# A nanobody against a Fusobacterium MORN repeat protein, swap by swap

The surface this nanobody covered was a broad stretch of β-strands and connecting loops on a MORN repeat protein from Fusobacterium, possibly a single domain of it. Tyrosines lay across it, interspersed with acidic and basic side chains. All structures and binding effects here were predicted by computer, with nothing measured in the lab.

Target: MQTFENGKQNRPFEVHYLDGKLQIKGNYKDDKKDGIWEYYREDGILEGKVTYKNDEANGKYEAYFENGKTLYSDGTYINGKKNGIEKEYYMSGKVQSVTTYKNDVPEETIMYYPSGKVYMKRNYNKTYEITYYYEICCF

Starting nanobody: QVQLVESGGGLVQPRGSLRLSCAASGFTFRRYRVSWYRQAPGKEREMVSTIDHVASITNYSDSVKGRFTISRDNAKNTVYLHMNSLKPEDTAVYYCNAVRGALNPWGQGTQVTVSS

Folding the sequences together gives this model.
């Protein structure tokens, strides 16, 4: 039986590995995942974060390199599906790629050199076109 | 060098079960969104289920929701599709697809046939 506060139930939630290290941390609202949920590897290092609303991924997500601090990828979910810009990063923190999603379907990816210059574009909607870009004097 | 290999397809009775496997070589699944697609004769390839690289977030098409379960085993570099309560309408070639940025390898497919 559920007890509601203002018609809603909120509670923190944690799961730990057998050795006591945090595995999952988040919150429930009205028995549904809500807010930021954190996910950890077996070595206790942060793997990623996902924003939930009403049990669906909805909002920002982040994934981290093995050090648990350097962002590897981020993007947005809307109603459980990727939408908008997903970025991947070099270990330096510079953008490596940008992919535009619409309802889990990629539409375009732009790849960058570590310098920040575009080196490739792929358009998924037009016969899988791939276009390479070079600096006029630099290749 | 990058390769996806599906296995586990076959002939099964209605309301039966199968487990499909997608094993990766030449790369690590951990950073990829992995999806199962299927294509029935004369139809377009359609998404069945997906499991994301972050938090192993899963999605299912309406036609399989509640009957199919996708899972990931990063230690074995393998993604599974557990198919239960199979129907003749599930008959198709099932394909594994992995996506990371511009990388988008596909498997060769495995046939699933549900008799009646």
């Amino acid at each position: 039986m559920q007890t509601f506060e203002n018609g809603k139930q909120n509670r923190p939630f944690e799961v730990h590995y057998l050795d006591g290290k945090l595995q999952i941390k988040g919150n429930y609202k009205d028995d549904k995942k809500d807010g930021i949920w954190e996910y950890y590897r077996e070595d206790g290092i942060l793997e990623g974060k996902v924003t939930y609303k009403n049990d669906e991924a909805n909002g920002k997500y982040e994934a981290y390199f093995e050090n648990g601090k350097t962002l590897y990828s981020d993007g947005t979910y809307i109603n459980g599906k990727k939408n908008g810009i997903e970025k991947e990063y070099y270990m330096s923190g510079k953008v490596q790629s940008v992919t535009t999603y619409k309802n889990d379907v990629p539409e375009e990816t732009i790849m960058y050199y570590p310098s920040g210059k575009v080196y490739m574009k792929r358009n998924y909607n037009k016969t899988y076109e791939i276009t390479y870009y070079y600096e006029i004097c630099c290749f | 060098q990058v390769q996806l290999v599906e296995s586990g397809g076959g002939l099964v009775q209605p309301r039966g079960s199968l487990r499909l496997s997608c094993a990766a070589s030449g790369f690590t699944f951990r950073r990829y969104r992995v999806s199962w697609y299927r294509q029935a004769p004369g139809k377009e390839r359609e998404m069945v289920s997906t499991i994301d690289h972050v938090a192993s977030i899963t999605n299912y098409s309406d036609s399989v929701k509640g009957r199919f379960t996708i899972s990931r085993d990063n230690a074995k570099n393998t993604v599974y599709l557990h198919m239960n309560s199979l129907k003749p309408e599930d008959t198709a070639v099932y394909y594994c697809n992995a996506v990371r940025g511009a990388l988008n390898p596909w498997g060769q497919g495995t046939q699933v046939t549900v008799s009646s």

Numbering runs sequentially along each chain, without an antibody scheme. Every swap was made in the binder, and each variant was compared with the parent sequence, meaning the best design up to that point.

## 1. T50H+A102W

The binder's Thr50 (CDR2) had no lasting contact. Its Ala102 (CDR3) rested against target Thr109 and Met111, with a backbone hydrogen bond to Arg122. Within the binder, the T50H+A102W change decreased predicted affinity for the target.

No reliable complex emerged. Tryptophan may have been too bulky for a place that held only a methyl group, though His50 could also have been responsible.

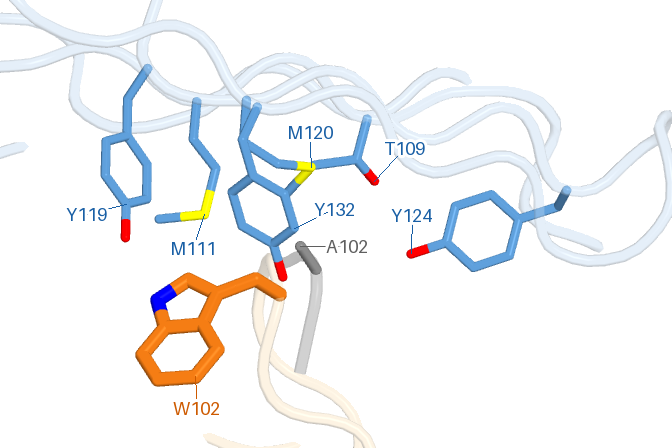
A102W near target Thr109, Met111 and Tyr124, with the old side chain gray, the new one orange and target residues blue. Dashes in these pictures mark polar contacts in a single prediction; the discussion ignores those that don't recur across predictions.

## 2. R30Y+R31K

In CDR1, Arg30 formed a salt bridge with target Glu47, close to the like-charged Arg41, while Arg31 lay against target Phe65 and Tyr72. The way I saw it, R30Y+R31K was a predicted loss for binding.

The binder's placement became uncertain. Lysine keeps the charge but lacks arginine's flat guanidinium group, which suits aromatic neighbors. That may have mattered, but the swaps were not separated.

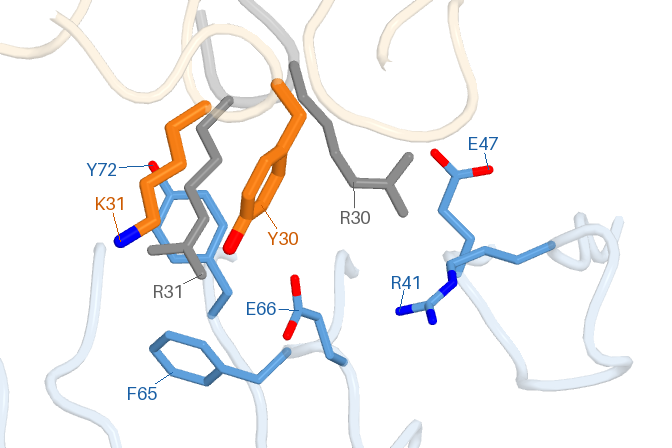
R30Y+R31K beside target Arg41, Glu47, Phe65 and Tyr72.

## 3. H53M+I57W

In CDR2, His53 touched target Tyr61 and Tyr72, and Ile57 touched target Val50 and Tyr77. The computed outcome of H53M+I57W for engagement of the target was a loss.

There was no trustworthy geometry to inspect. Both replacements were hydrophobic, so greasiness alone seemed insufficient, and an indole may have fitted poorly where the compact isoleucine sat.

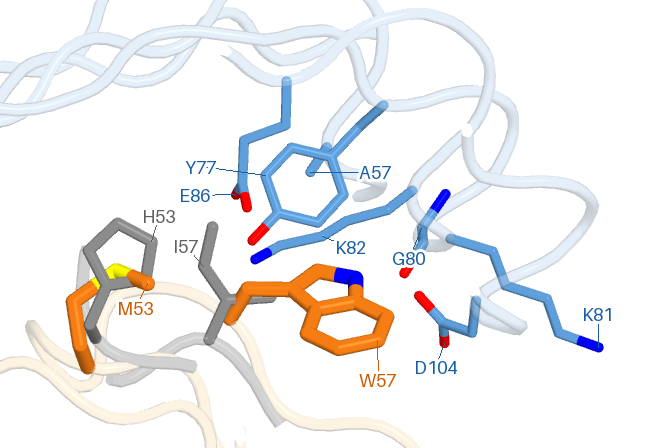
H53M+I57W laid onto the parent's pose, with target Tyr77, Gly80 and Lys82.

## 4. R33V+H53E

Arg33 (CDR1) reached target Asp104 through a salt bridge and a hydrogen bond to its backbone, despite the nearby Lys82. His53 lay against target Tyr61 and Tyr72. My guess from the modelling was that R33V+H53E weakened binding.

The variant found no convincing orientation. Valine could not replace arginine's polar bonds, a plausible cost, although the new acid at position 53 may have contributed.

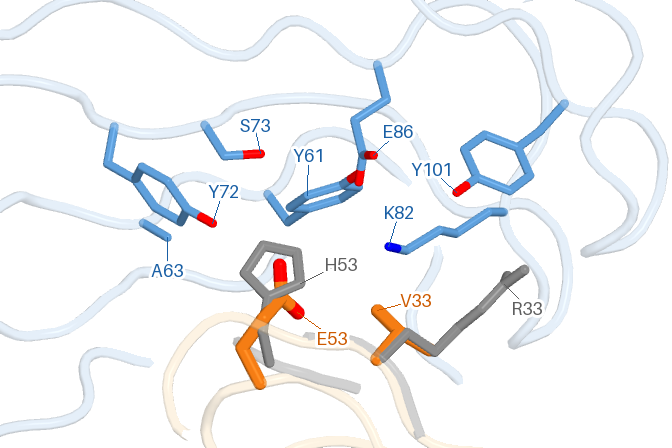
R33V+H53E laid onto the parent's pose, with target Tyr61, Tyr72 and Lys82.

## 5. N59E

Asn59 (CDR2) hydrogen-bonded to the backbone of target Gly80. With N59E in place, the binder appeared in the prediction to underperform the parent sequence.

This swap alone left the docking unresolved. Glutamate is longer, lacks the amide's hydrogen-bond donor and would bring negative charge near target Asp104, any of which could explain the result.

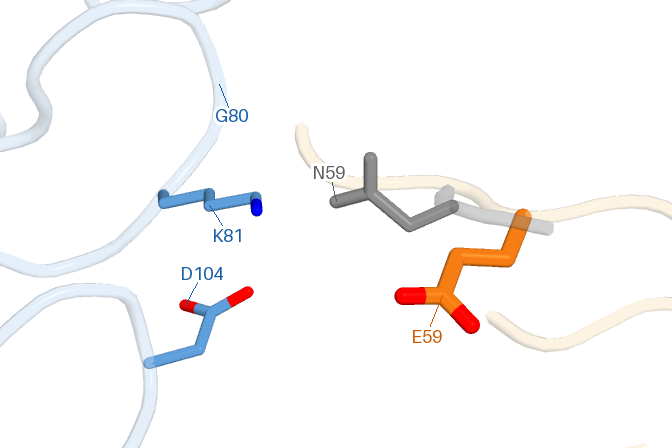
N59E next to target Gly80, Lys81 and Asp104.

## 6. R30P+G101M

Arg30 paired with target Glu47, while the backbone of Gly101 (CDR3) hydrogen-bonded to target Glu88 and Tyr124. Within the binder, the R30P+G101M change left predicted affinity about the same.

Pro30 made no lasting contact, and Met101 settled against target Glu88, Gln96, Ser97 and Met111. Elsewhere, Val54 lost target Val50 and Tyr77, and Ala102 lost Thr109. Gains and losses may have cancelled, and the Arg30 salt bridge seemed dispensable here. The parent stayed.

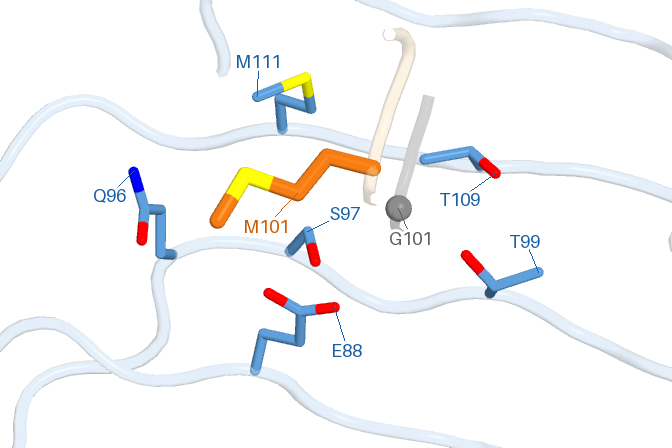
G101M among target Glu88, Gln96, Ser97 and Met111.

## 7. R100H

Arg100 (CDR3) leaned on target Glu88 and formed a salt bridge with it. The way I saw it, R100H was a loss for modelled binding.

The complex was no longer well defined. Histidine is shorter and mostly neutral, so it probably could not maintain that charge pair.

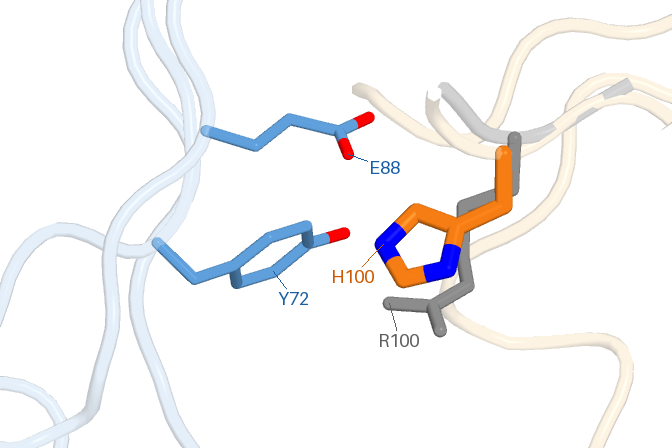
R100H with target Tyr72 and Glu88.

## 8. A102G

Ala102 still touched target Thr109 and Met111, with its backbone bonded to Arg122. The predicted outcome of A102G for engagement of the target was an improvement, and this variant became the parent sequence.

Gly102 gave up the packing but kept the backbone bond. The binder's Asn59 gained a hydrogen bond to target Asp104, and the binder's own Asn104 came against target Arg122. Extra room or backbone freedom probably let the loop settle, consistent with the earlier setback involving tryptophan here.

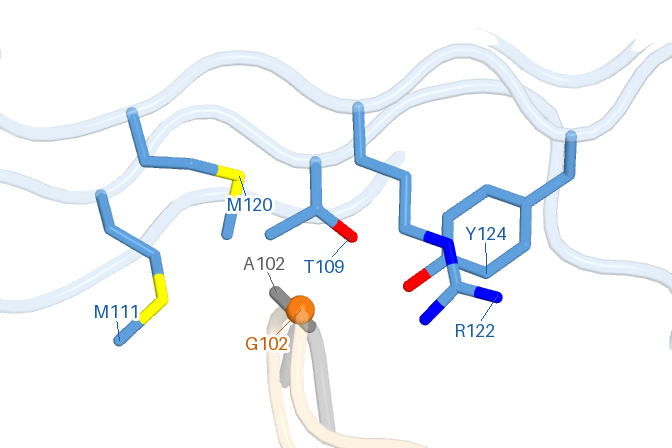
A102G near target Thr109, Met111 and Arg122.

## 9. R30I+N104Y

In this parent, Arg30 bridged to target Glu66, still near Arg41, and the binder's Asn104 (CDR3) rested on target Arg122. My guess from the computed result was that R30I+N104Y strengthened binding. Both swaps were carried forward.

Ile30 only grazed target Glu66, and Tyr104 only brushed target Ile130 and Tyr132, so their own contacts explained little. The whole binder shifted: Tyr37 met target Tyr128, Val54 met Gly48, and Leu103 met Ile130. Meanwhile Asp52 lost its salt bridge to target Lys82, His53 left Tyr72, and Val54 left Tyr61. The new seating may have supplied the benefit.

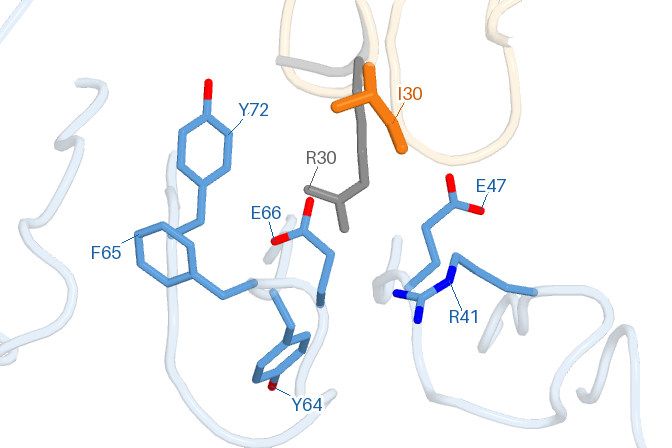
R30I near target Arg41, Glu47 and Glu66.

## 10. V54T+N59S

Val54 (CDR2) nestled against target Gly48, Val50 and Ala63, and Asn59 bonded to the backbone of target Gly80. With V54T+N59S in place, the binder was predicted to underperform the parent sequence by a wide margin.

No dependable binding mode remained. Threonine would put a hydroxyl into a nonpolar patch, and serine might fall short of Gly80. Either could have hurt.

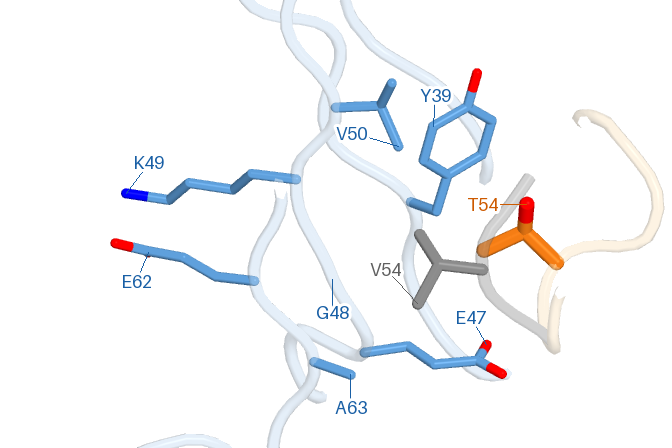
V54T over target Gly48, Val50 and Ala63.

## 11. I57W+G101Q

Ile57 lay on target Val50 and Tyr77, and the Gly101 backbone now bonded to target Arg122. Within the binder, the I57W+G101Q change sharply decreased predicted affinity.

The modelling could not place this variant securely. Tryptophan at 57 had again accompanied a loss, whereas a sizeable residue at 101 had been tolerated earlier. I therefore suspected Trp57, without being able to clear Gln101.

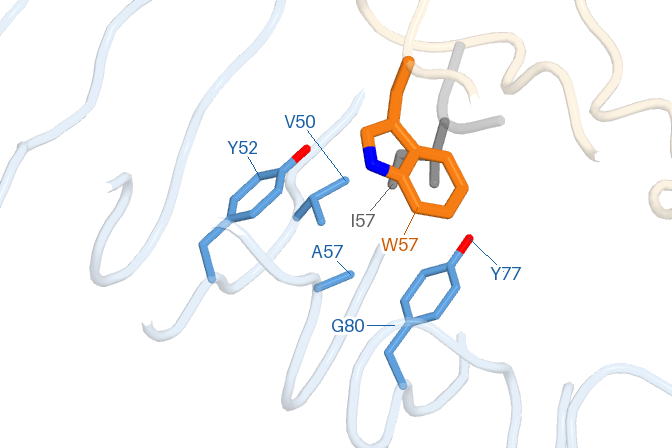
I57W beside target Val50, Tyr52 and Tyr77.

## 12. R33E

Arg33 lay along target Lys82, in spite of their like charges, and held target Asp104 by both side chain and backbone. The way I saw it, R33E was a large predicted loss for binding.

A credible complex did not form. Glutamate might have paired with Lys82, but it would repel Asp104 and could not donate the hydrogen bond. I inferred that Asp104 was the more important partner.

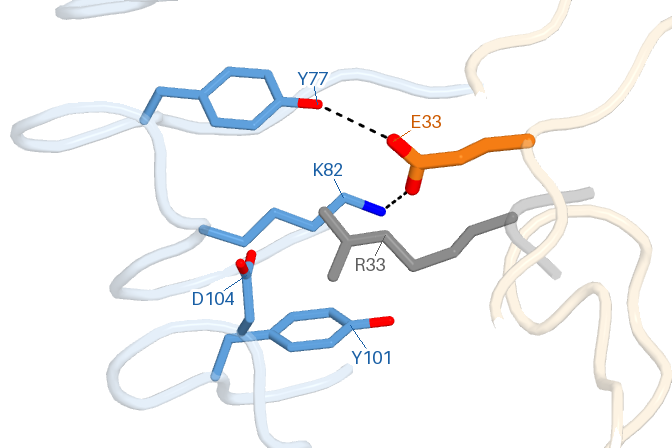
R33E near target Lys82, Tyr101 and Asp104.

## 13. H53Q+V99F

His53 now only skimmed target Glu47 and Ala63, and the binder's Val99 (CDR3) hardly reached target Tyr101. The modelled outcome of H53Q+V99F for engagement of the target was an improvement, and both swaps entered the parent sequence.

Gln53 hydrogen-bonded to target Lys82, and Phe99 packed against target Thr99, Pro106 and Tyr124. The Ile30 backbone gained a bond to target Tyr72, while Tyr37, Leu103 and Trp106 lost contacts around target Tyr128 and Ile130. The phenyl ring plausibly filled space that valine had left empty, though neither swap was tested alone.

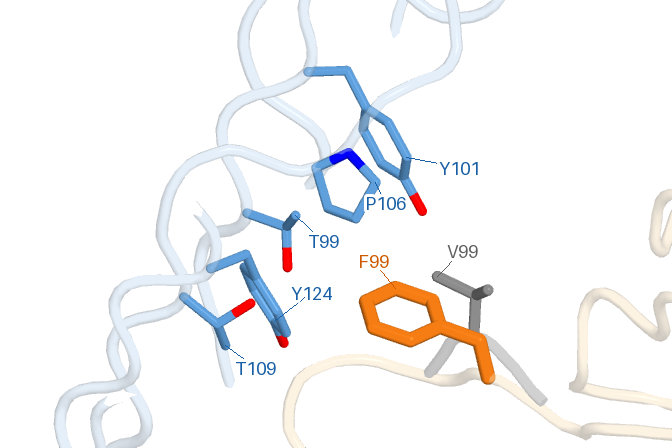
V99F among target Thr99, Tyr101, Pro106 and Tyr124.

## 14. I30R+S56G

Ile30 bonded to target Tyr72 through its backbone, and Ser56 (CDR2) had no persistent partner. My guess from the prediction was that I30R+S56G strengthened binding, and the pair was kept.

The restored Arg30 formed salt bridges with target Glu42 and Glu47, though still near Arg41, and the Arg31 backbone took over the bond to Tyr72. Gly56 made no lasting contact. Gln53 lost its bond to target Lys82, and Val54 and Ile57 left Val50.

Since removing Arg30 had accompanied a gain earlier, its value probably depended on how the binder sat. Gly56 may also have helped by loosening CDR2.

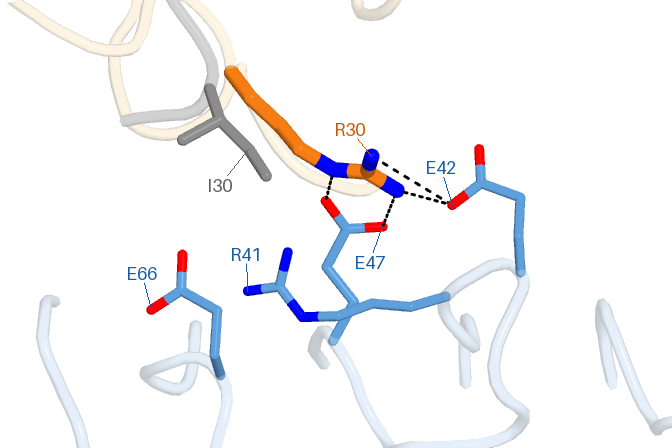
I30R with target Arg41, Glu42, Glu47 and Glu66.

## 15. R33S+G101K

Arg33 retained its hold on target Asp104, while Gly101 lightly touched target Thr109, Met111, Met120, Arg122 and Tyr124. With R33S+G101K in place, the binder appeared in the modelling to fall far below the parent sequence.

Ser33 merely brushed target Lys82, and Lys101 made only glancing contact with target Met120, Arg122 and Tyr124. Tyr32 gained target Tyr72 and Val54 regained Val50, but Arg31 lost its backbone bond to Tyr72 and Phe99 left Thr99. Losing the Asp104 bonds was a likely cause, as with the other Arg33 replacements, though a lysine beside Arg122 may have added repulsion.

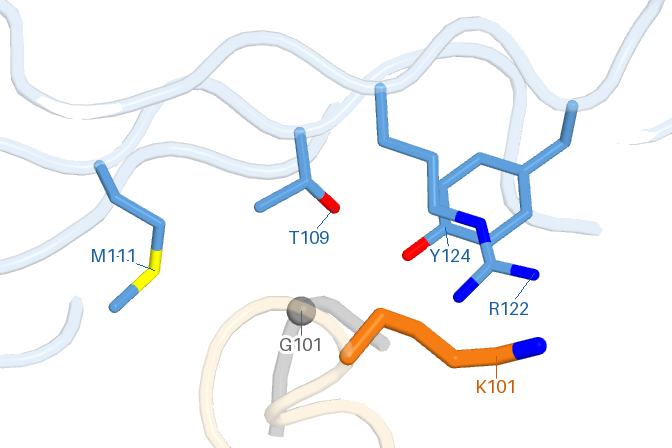
G101K near target Thr109, Met111, Arg122 and Tyr124.

## What this target wants from a binder

The best design was variant 14, carrying H53Q+S56G+V99F+A102G+N104Y relative to the start. It was predicted to bind far better than the starting nanobody, with a well-defined interface.

Final nanobody: QVQLVESGGGLVQPRGSLRLSCAASGFTFRRYRVSWYRQAPGKEREMVSTIDQVAGITNYSDSVKGRFTISRDNAKNTVYLHMNSLKPEDTAVYYCNAFRGGLYPWGQGTQVTVSS

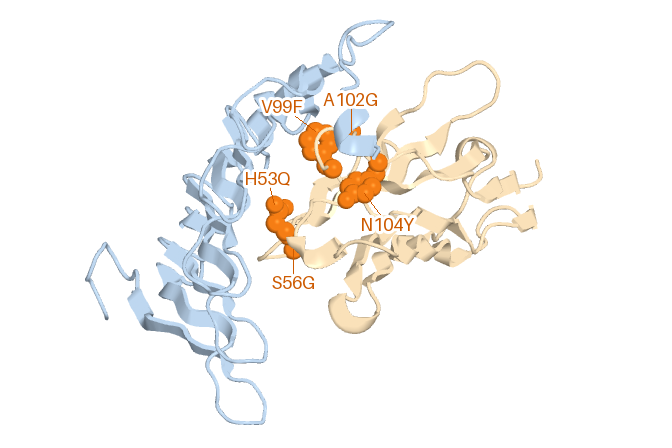
The whole final complex, with the target pale blue, the binder pale orange and side chains that differ from the start as orange spheres.

The predictions favored arginines in CDR1. Arg33, facing target Asp104, had the strongest support, since every variant without it fared worse. Arg31 combined packing on target Phe65 and Tyr72 with a salt bridge to Glu66. Arg30 suited target Glu42 and Glu47 in the final arrangement but had been replaceable earlier.

In CDR2, they favored modest nonpolar side chains: Val54 against target Tyr39, Gly48 and Ala63, Ala55 against Tyr39, and Ile57 against Tyr77. Around these, Asp52 hydrogen-bonded to target Tyr77, and the neutral amide of Asn59 reached target Gly80 and Asp104.

In CDR3, they favored glycine at 102 and, with less direct evidence, an aromatic ring at 99 against target Thr99, Tyr101, Pro106 and Tyr124. Leu103 added packing on target Met111. The individual contributions of Gln53, Gly56 and Tyr104 remained unclear.

The clearest things to avoid were an acid at binder position 33 or 59 and histidine at 100, each of which lowered predicted binding alone. Tryptophan at 57 or 102, threonine at 54, and glutamine or lysine at 101 also looked unfavorable, though each was tried only alongside another swap.